A minibinder for a GCN5-related N-acetyltransferase, mutation by mutation

The target is a GCN5-related N-acetyltransferase from Saprospirales, and the binder is a minibinder of 83 residues.

Target sequence: MQNIYLIREGTIAEVVGLSLLIPEFSAPYQEDEYTLRLQGVPSLILVAEHADRVVGFKVGYAKRAEIFYSWMGAVLPEYRQAGVAKALAQAQENWAKLHGFQFIQCKTRNRLKAMLHFALGNGFDIIGVEKREVVGEYRILLQKFL

Starting design: NLSGSLEKMLDFLNGLSMDEVLEFLKERLRRKYPGVTDIEVTRNGDKATITGRYGDKIIIIKITRKDGQIILLIIIIPDDSSQ

Structure prediction before any mutation:
């Protein structure tokens, strides 16, 4: 019966609080780290709500005048496979397009295959690789034209 | 907010045609956000979108009927790009 979701602006406090519940985050960022990263640039904090509960988030900021960078995002495990990540991505893309950005970029580690599959399935193209000492730690750069 | 009030009516919405759902949602949008402007509706088969402007925000309601059930995605984001 989970047929209604709300995507809205969230707060740093909401994102930090939800991050504590994400099992994949061993050392989630604190409020100061979010504040520092987002200050001085156009940015967007989105949260997904279901039944008045925050269940996901997506945070990005302007990398350049024409490029919006999708920096952080997560969905509670019990709400995965319900389209929440895609809904957050759609809202971020709509906002970025309305505000004059031409592209969204993101970056993920080569070993994180689920994130790679999500980005490619969401219409991103691979545009580069930042090499590291091991192949699994390469950073895969991805971009979507808006 | 709009999503909380609509959860209580989900079984009712599932019994409506898409045209009836769209009219119902437009009326609820006007009631919940008095002064909303630029309400537009697009529809393509089992999918539809209602958009409106409320102050410095844009409201987007995406509607899908799948397996006889209405699925709603409500997006409320800032839109101060025209300022």
């Amino acid at each position: 019966m989970q047929n209604i979701y709300l995507i809205r602006e969230g707060t740093i406090a909401e994102v930090v609080g939800l991050s504590l519940l994400i099992p994949e985050f061993s050392a989630p960022y604190q409020e100061d780290e979010y504040t520092l990263r987002l200050q001085g640039v156009p940015s967007l904090i989105l949260v997904a709500e279901h039944a008045d509960r925050v269940v996901g988030f997506k945070v990005g900021y302007a990398k350049r005048a024409e490029i919006f960078y999708s920096w952080m995002g997560a969905v509670l495990p019990e709400y995965r496979q319900a389209g929440v990540a895609k809904a957050l991505a759609q809202a971020q893309e709509n906002w970025a397009k309305l505000h004059g950005f031409q592209f969204i970029q993101c970056k993920t580690r080569n070993r994180l295959k689920a994130m790679l599959h999500f980005a490619l399935g969401n219409g991103f193209d691979i545009i580069g690789v930042e090499k590291r000492e091991v192949v699994g730690e390469y950073r895969i750069l991805l971009q979507k034209f808006l | 907010n709009l999503s909380g009030s609509l959860e209580k009516m989900l079984d009712f919405l599932n019994g409506l045609s898409m045209d009836e759902v769209l009219e119902f949602l437009k009326e609820r949008l006007r009631r919940k956000y008095p002064g909303v402007t630029d309400i537009e509706v697009t529809r393509n088969g089992d999918k539809a979108t209602i958009t409106g402007r409320y102050g410095d925000k844009i409201i987007i309601i995406k509607i899908t009927r799948k397996d006889g059930q209405i699925i709603l995605l409500i997006i409320i984001i800032p839109d101060d790009s025209s300022q």

Both the structures and the effects on binding are computed, read from how a structure prediction model scores each interface, and none has been measured.

Trial 1 combines L72V and I74M, both on the binder's fourth strand. Leu72 pairs backbone to backbone with the target's Asn3 and Tyr5, and its side chain rests on Ile4. Ile74 pairs in the same way with Tyr5 and Ile7 and covers the target's Leu6. Computed binding goes down, so the starting design remains the running best. Val72 and Met74 keep all of those contacts, but the binder's Leu10 loses its hold on Ile4, while Asn1 gains a hydrogen bond to the target's Glu49. The contacts don't settle which mutation does the harm.

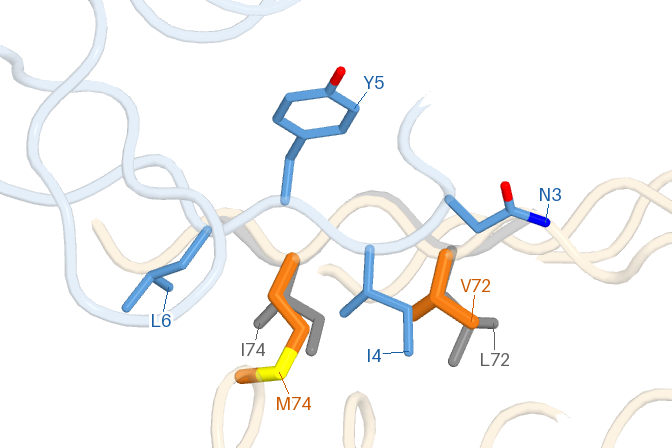
Close-up of L72V and I74M with target residues Asn3, Ile4, Tyr5 and Leu6; the old side chains are gray, the new ones orange and the target's residues blue. In every panel, a dashed line is a polar contact in that particular model; some don't hold up in repeat predictions, and the text doesn't count them.

Trial 2 makes one mutation, G4R, in the binder's first helix. Gly4 has no lasting contact with the target. The change is predicted to improve binding, and Arg4 is carried forward. In this model the arginine does not reach the target either. Nearby, the binder's Leu6 now meets the target's Ile4, while Glu7 lets go of it. These small shifts don't really explain the gain.

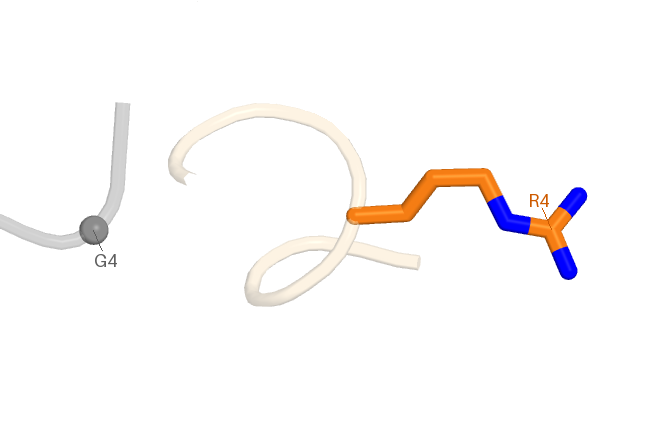
Close-up of G4R, with the old binder laid onto the new pose and no target residue near enough to be drawn.

Trial 3 tests K62A on the binder's third strand. Lys62 forms a hydrogen bond with the target's Gln90. Predicted affinity falls sharply, and Lys62 stays. Ala62 has no lasting contact with the target. The likely reason is that alanine's small, nonpolar side chain cannot replace the hydrogen bond.

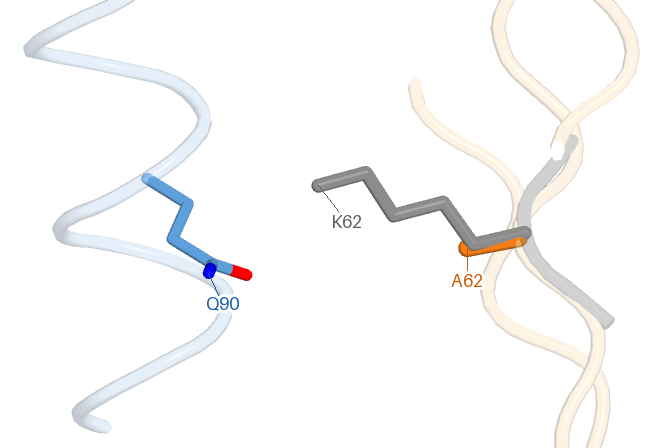
Close-up of K62A with target residue Gln90.

Trial 4 returns to the fourth strand with L72K and I74L. In the running best, Leu72 still lies on the target's Ile4 and Ile74 on Leu6, both with backbone pairing to the target's strand. The pair is predicted to diminish binding severely and is dropped. The model no longer settles on a reliable placement for the binder, so no new contacts can be read. A charged lysine in place of a greasy leucine beside Ile4 is a plausible cause, though I74L is not tested separately.

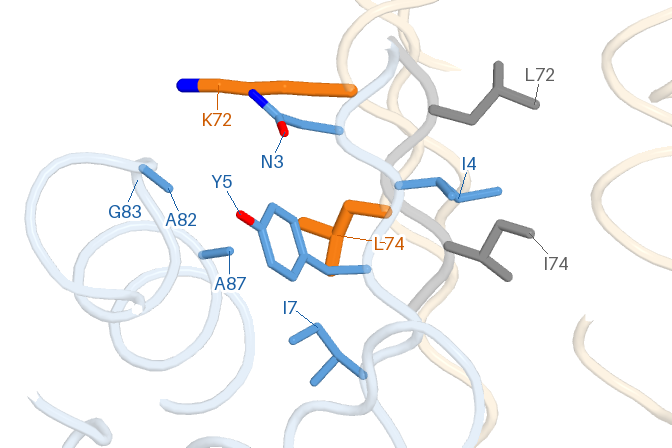
Close-up of L72K and I74L with target residues Asn3, Ile4, Tyr5, Ile7, Ala82, Gly83 and Ala87.

Trial 5 moves along the same strand with I76K and I77F. Ile76 covers the target's Leu6 and pairs through its backbone with Ile7; Ile77 touches the target's Asn94 and Trp95. Computed binding goes down by a large margin, and the running best is unchanged. Here too the binder's position becomes uncertain. Lysine's charge probably sits badly against Leu6, but the share due to Phe77 is unknown.

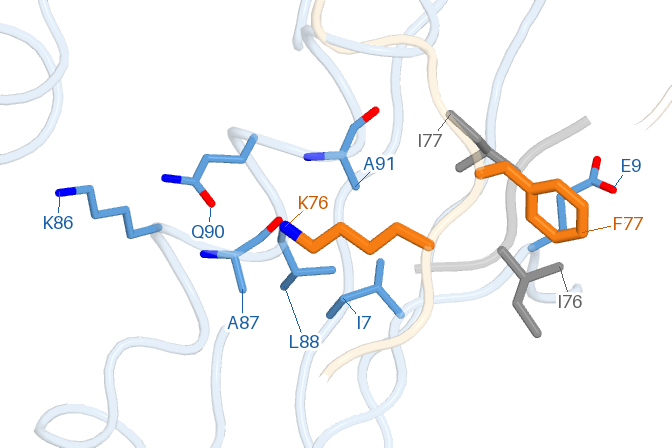
Close-up of I76K and I77F, laid onto the earlier design's pose, with target residues Ile7, Glu9, Lys86, Ala87, Leu88, Gln90 and Ala91.

Trial 6 makes two gentler swaps, I75V and I77L. Ile75 touches the target's Ile7 and Ala91, and Ile77 lies against Asn94 and Trp95. The pair is predicted to boost binding, and both mutations are carried forward. Val75 keeps Ile7 but gives up Ala91, and Leu77 keeps Trp95 but gives up Asn94. With fewer contacts listed than before, the gain has no clear explanation here. What can be said is that both positions remain nonpolar.

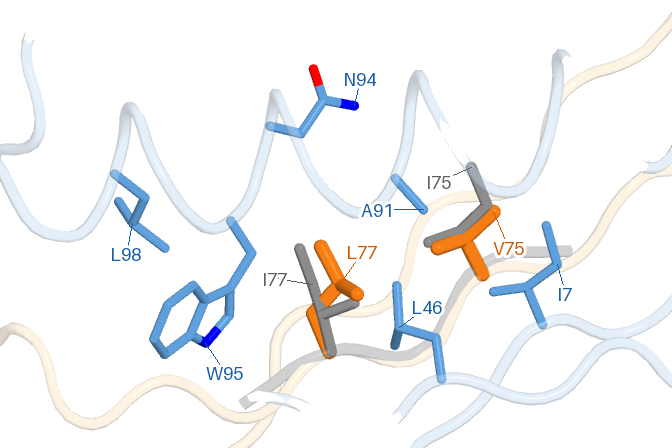
Close-up of I75V and I77L with target residues Ile7, Leu46, Ala91, Asn94, Trp95 and Leu98.

Trial 7 reverses a charge with D80K, in the loop after the fourth strand. Asp80 makes a backbone hydrogen bond to the target's His99, and a further hydrogen bond to the same residue. Predicted affinity hardly moves, and Asp80 is kept. Lys80 retains the backbone bond and lies against Trp95 and His99. The new side-chain contacts may simply offset the lost hydrogen bond.

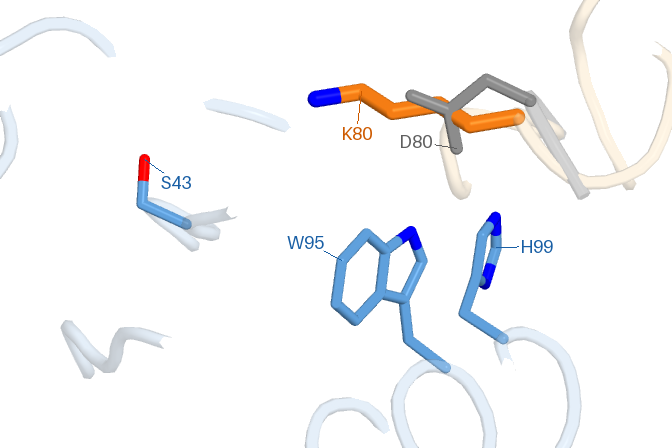
Close-up of D80K with target residues Ser43, Trp95 and His99.

Trial 8 pairs L10Q in the first helix with Q83N at the end of the chain. Leu10 touches the target's Asn3 and Ile4, while Gln83 has no lasting contact. The pair is predicted to impair binding and is not adopted. Gln10 stays on Asn3 but loses Ile4, and the binder's Leu6 leaves Ile4 as well. Arg4 gains a salt bridge with the target's Asp52. Polar glutamine probably suits Ile4 less well than leucine; Asn83, like Gln83, does not touch the target.

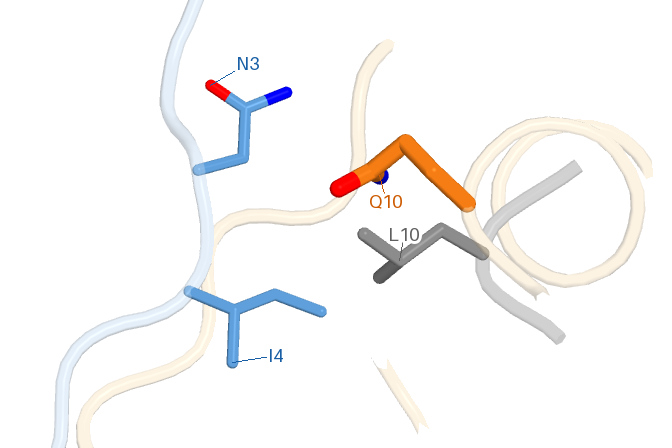
Close-up of L10Q with target residues Asn3 and Ile4.

Trial 9 trims one side chain with V75A. Val75 rests on the target's Ile7. Computed binding drops steeply, and Val75 stays. Ala75 has only a slight touch on Ile7, Leu10 loses Asn3, and Leu73 loses Tyr5. Other contacts appear: salt bridges from Arg4 to Asp52 and from Lys57 to Glu9, and Glu7 against Ile4. They do not make up for the change, probably because alanine is too small to cover Ile7.

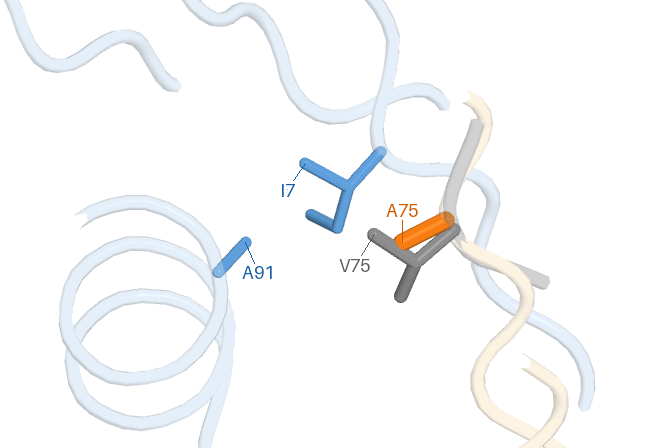
Close-up of V75A with target residues Ile7 and Ala91.

Trial 10 tests I74K alone. Ile74 covers the target's Leu6 while its backbone pairs with Tyr5 and Ile7. The mutation is predicted to diminish binding greatly, and isoleucine is retained. The model loses any dependable placement of the binder. With only one mutation made, the effect belongs to this position: a charged side chain is likely a poor partner for Leu6.

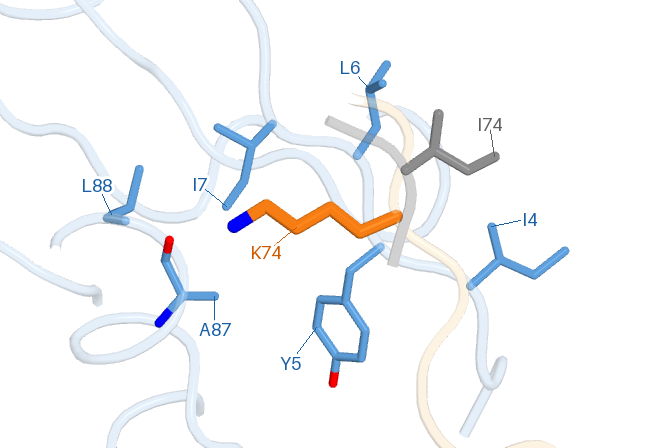
Close-up of I74K, laid onto the earlier design's pose, with target residues Ile4, Tyr5, Leu6, Ile7, Ala87 and Leu88.

Trial 11 groups S3Q, L10V, I70V and L77M. Ser3 grazes the target's Gln2, Leu10 touches Asn3 and Ile4, Ile70 lies loosely near Asn3, and Leu77 covers Trp95. Predicted affinity falls a long way, and none of the four is kept. Yet several contacts are gained: Gln3 reaches Ile4 and Leu6, Val70 makes a backbone hydrogen bond to Asn3, Met77 meets both Asn94 and Trp95, Arg4 bridges to Asp52, and Glu7 touches Ile4. Against that, Val10 holds only Ile4, Leu6 loses Ile4, and Ile71 loses Asn3. The contacts do not explain so large a drop.

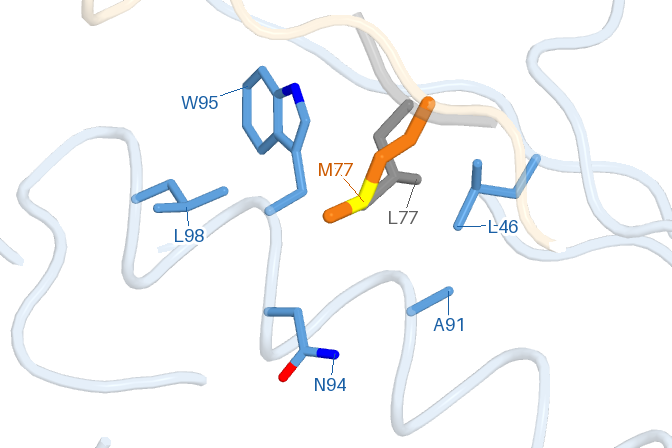
Close-up of L77M with target residues Leu46, Ala91, Asn94, Trp95 and Leu98.

Trial 12 brings together L6K, I60L, L72F and D79S. Leu6 sits on the target's Ile4, Ile60 is loosely near Asn94, Leu72 pairs with Asn3 and Tyr5 while covering Ile4, and Asp79 brushes Leu98 and His99. The group is predicted to impair binding badly, and the running best stands. Lys6 touches Gln2 and Ile4, Phe72 repeats leucine's contacts, Leu60 has none that last, and Ser79 only brushes His99. The neighboring Asp80 loses its backbone hydrogen bond to His99. Lysine's charge beside Ile4 may contribute, but no single mutation can be blamed.

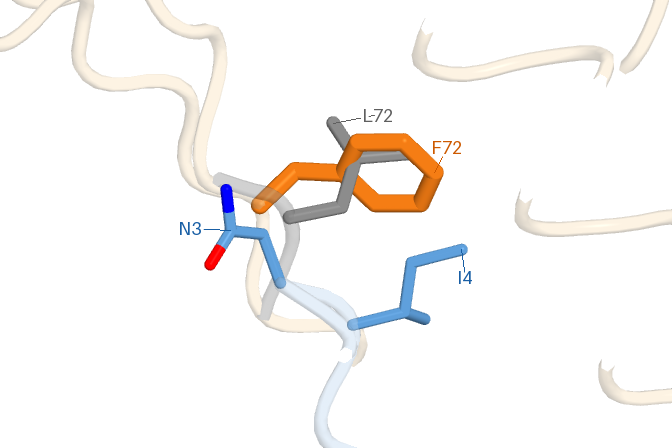
Close-up of L72F with target residues Asn3 and Ile4.

Trial 13 tries I76Y with L77E. Ile76 covers the target's Leu6 and pairs through its backbone with Ile7, and Leu77 lies on Trp95. Computed binding goes down heavily, and both original residues remain. Once more the model gives no trustworthy arrangement of the two chains. A negative charge in place of leucine's nonpolar contact with Trp95 may be part of the problem, though bulky Tyr76 could matter too.

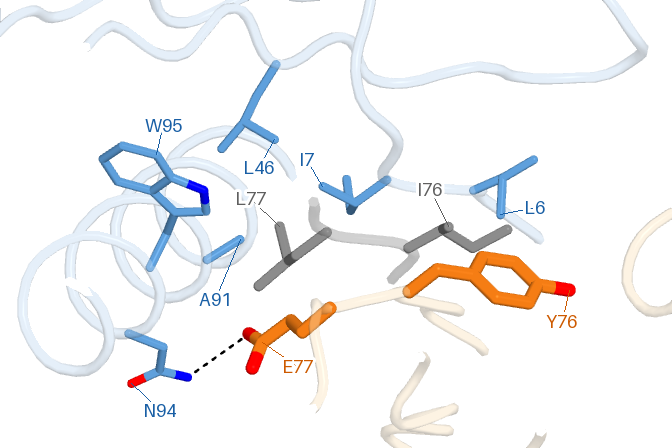
Close-up of I76Y and L77E with target residues Leu6, Ile7, Leu46, Ala91, Asn94 and Trp95.

Trial 14 changes four places: L2R, L6Y, I71K and S81N. Leu2 grazes the target's Asp52, Leu6 rests on Ile4, Ile71 touches Asn3, and Ser81 lightly meets Leu98 and His99. Binding is predicted to diminish strongly, and the group is set aside. Arg2 forms salt bridges with the target's Glu49 and Asp52, as its positive charge would allow. Tyr6 and Lys71 keep their predecessors' contacts, while Asn81 loses its own. The new charge pairs evidently do not rescue the group, and the contacts leave the size of the fall unexplained.

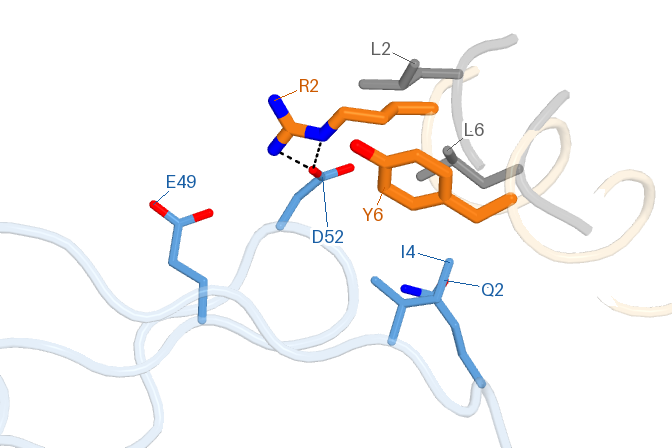
Close-up of L2R and L6Y with target residues Gln2, Ile4, Glu49 and Asp52.

Trial 15 joins L6V, R53K, I58K and L77V. Leu6 covers the target's Ile4, Arg53 lightly touches Leu98, Ile58 sits firmly on Leu98, and Leu77 lies on Trp95. Predicted affinity falls steeply, and the running best does not change. Val6 still meets Ile4, but Lys53 and Lys58 have no lasting contact, and Val77 only skims Leu46 and Trp95. Pro78 also loses Leu44 and Trp95, including its backbone hydrogen bond to Trp95. The loss of nonpolar cover over Leu98 and Trp95 is a likely reason, shared among the mutations.

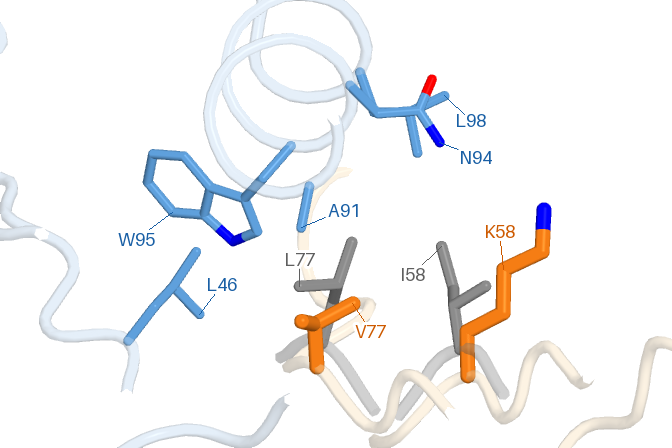
Close-up of I58K and L77V with target residues Leu46, Ala91, Asn94, Trp95 and Leu98.

Trial 16 makes the small swap L2I near the start of the first helix. Leu2 only grazes the target's Asp52. Computed binding stays about level, and leucine is kept. Ile2 has no lasting contact, which probably matters little because the original touch was so slight.

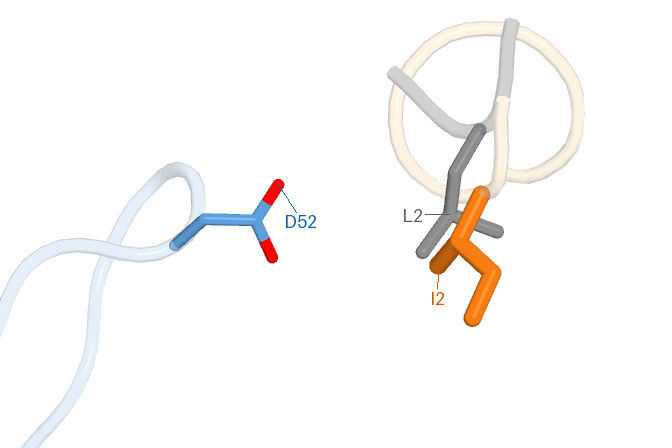
Close-up of L2I with target residue Asp52.

Trial 17 combines E7A, I61L, L72I and L73F. Glu7 and Ile61 have no lasting contact with the target. Leu72 pairs with Asn3 and Tyr5 and covers Ile4, while Leu73 touches Tyr5, Ile7 and Ala87. The group is predicted to improve binding, and all four mutations are carried forward. Phe73 keeps leucine's contacts and adds Gly83 and Val84, Ala7 meets Gln2, and Ile72 matches Leu72. Leu61 still touches nothing. Arg4 now bridges to Asp52, and Leu10 also reaches Gln2. One blemish is the binder's Lys47, which comes near the target's Lys86, a like charge. The larger aromatic ring at 73 probably helps, but its share is not isolated.

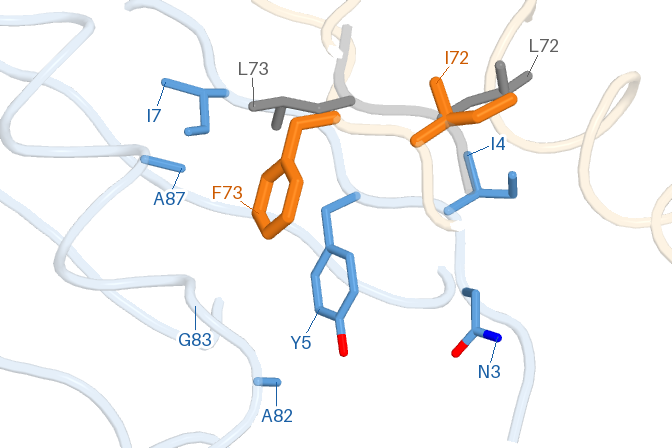
Close-up of L72I and L73F with target residues Asn3, Ile4, Tyr5, Ile7, Ala82, Gly83 and Ala87.

Trial 18 tests L10I and I71L. Leu10 touches the target's Gln2, Asn3 and Ile4, and Ile71 lies on Asn3. Predicted affinity is essentially unchanged, and the original pair stays. Ile10 keeps only Ile4, while Leu71 holds Asn3 and adds Tyr5; Arg4 also lies closer against Asp52. The losses and gains may roughly cancel.

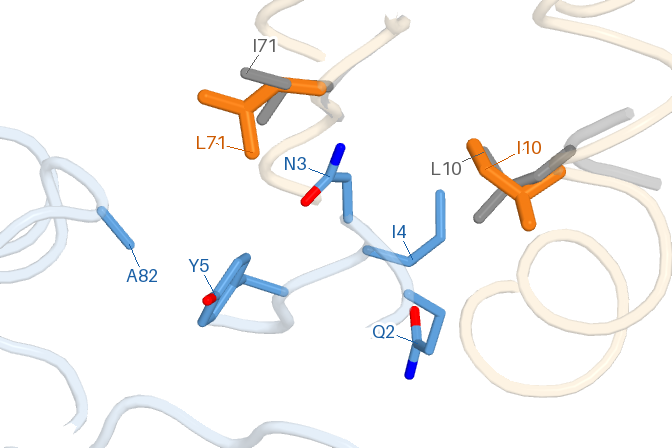
Close-up of L10I and I71L with target residues Gln2, Asn3, Ile4, Tyr5 and Ala82.

The overall best is therefore the design from trial 17, which carries G4R, E7A, I61L, L72I, L73F, I75V and I77L. Its binding is predicted to be far better than the starting design's.

Final design: NLSRSLAKMLDFLNGLSMDEVLEFLKERLRRKYPGVTDIEVTRNGDKATITGRYGDKIIILKITRKDGQIIIFIVILPDDSSQ

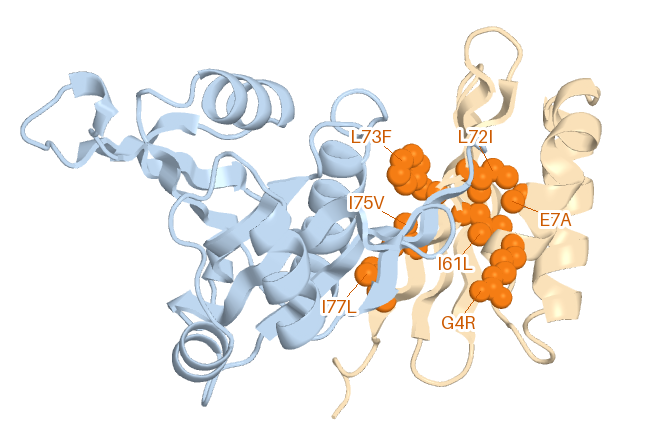
The whole final complex, with the target in pale blue, the binder in pale orange and the side chains that differ from the start as orange spheres.

What this target wants, as far as the predictions show, is a nonpolar fourth strand on the binder, paired with the target's strand from Asn3 to Ile7. They favor isoleucine at 72, 74 and 76, facing the target's Ile4 and Leu6. Lysine at 74 fails on its own, and lysine at 72 or 76 fails in pairs. Position 75 needs more bulk than alanine, and valine serves well. Phenylalanine at 73 and leucine at 77 belong to improved designs, though each arrived with other mutations. At 77, phenylalanine, methionine, valine and glutamate all appear only in groups that fare much worse.

In the first helix, the predictions favor leucine at 6 and a nonpolar leucine or isoleucine at 10, near Ile4. Arginine at 4 helps by itself, and its later salt bridge with Asp52 suits the opposite charges. Lys62 is worth keeping, since its loss alone is costly, even if its bond to Gln90 is not among the final design's steady contacts. Ile58 should probably stay nonpolar against Leu98. Position 80 tolerates either charge. The main thing to avoid is placing charge against the target's greasy strand, and adding salt bridges at the edge is no assurance of compensation.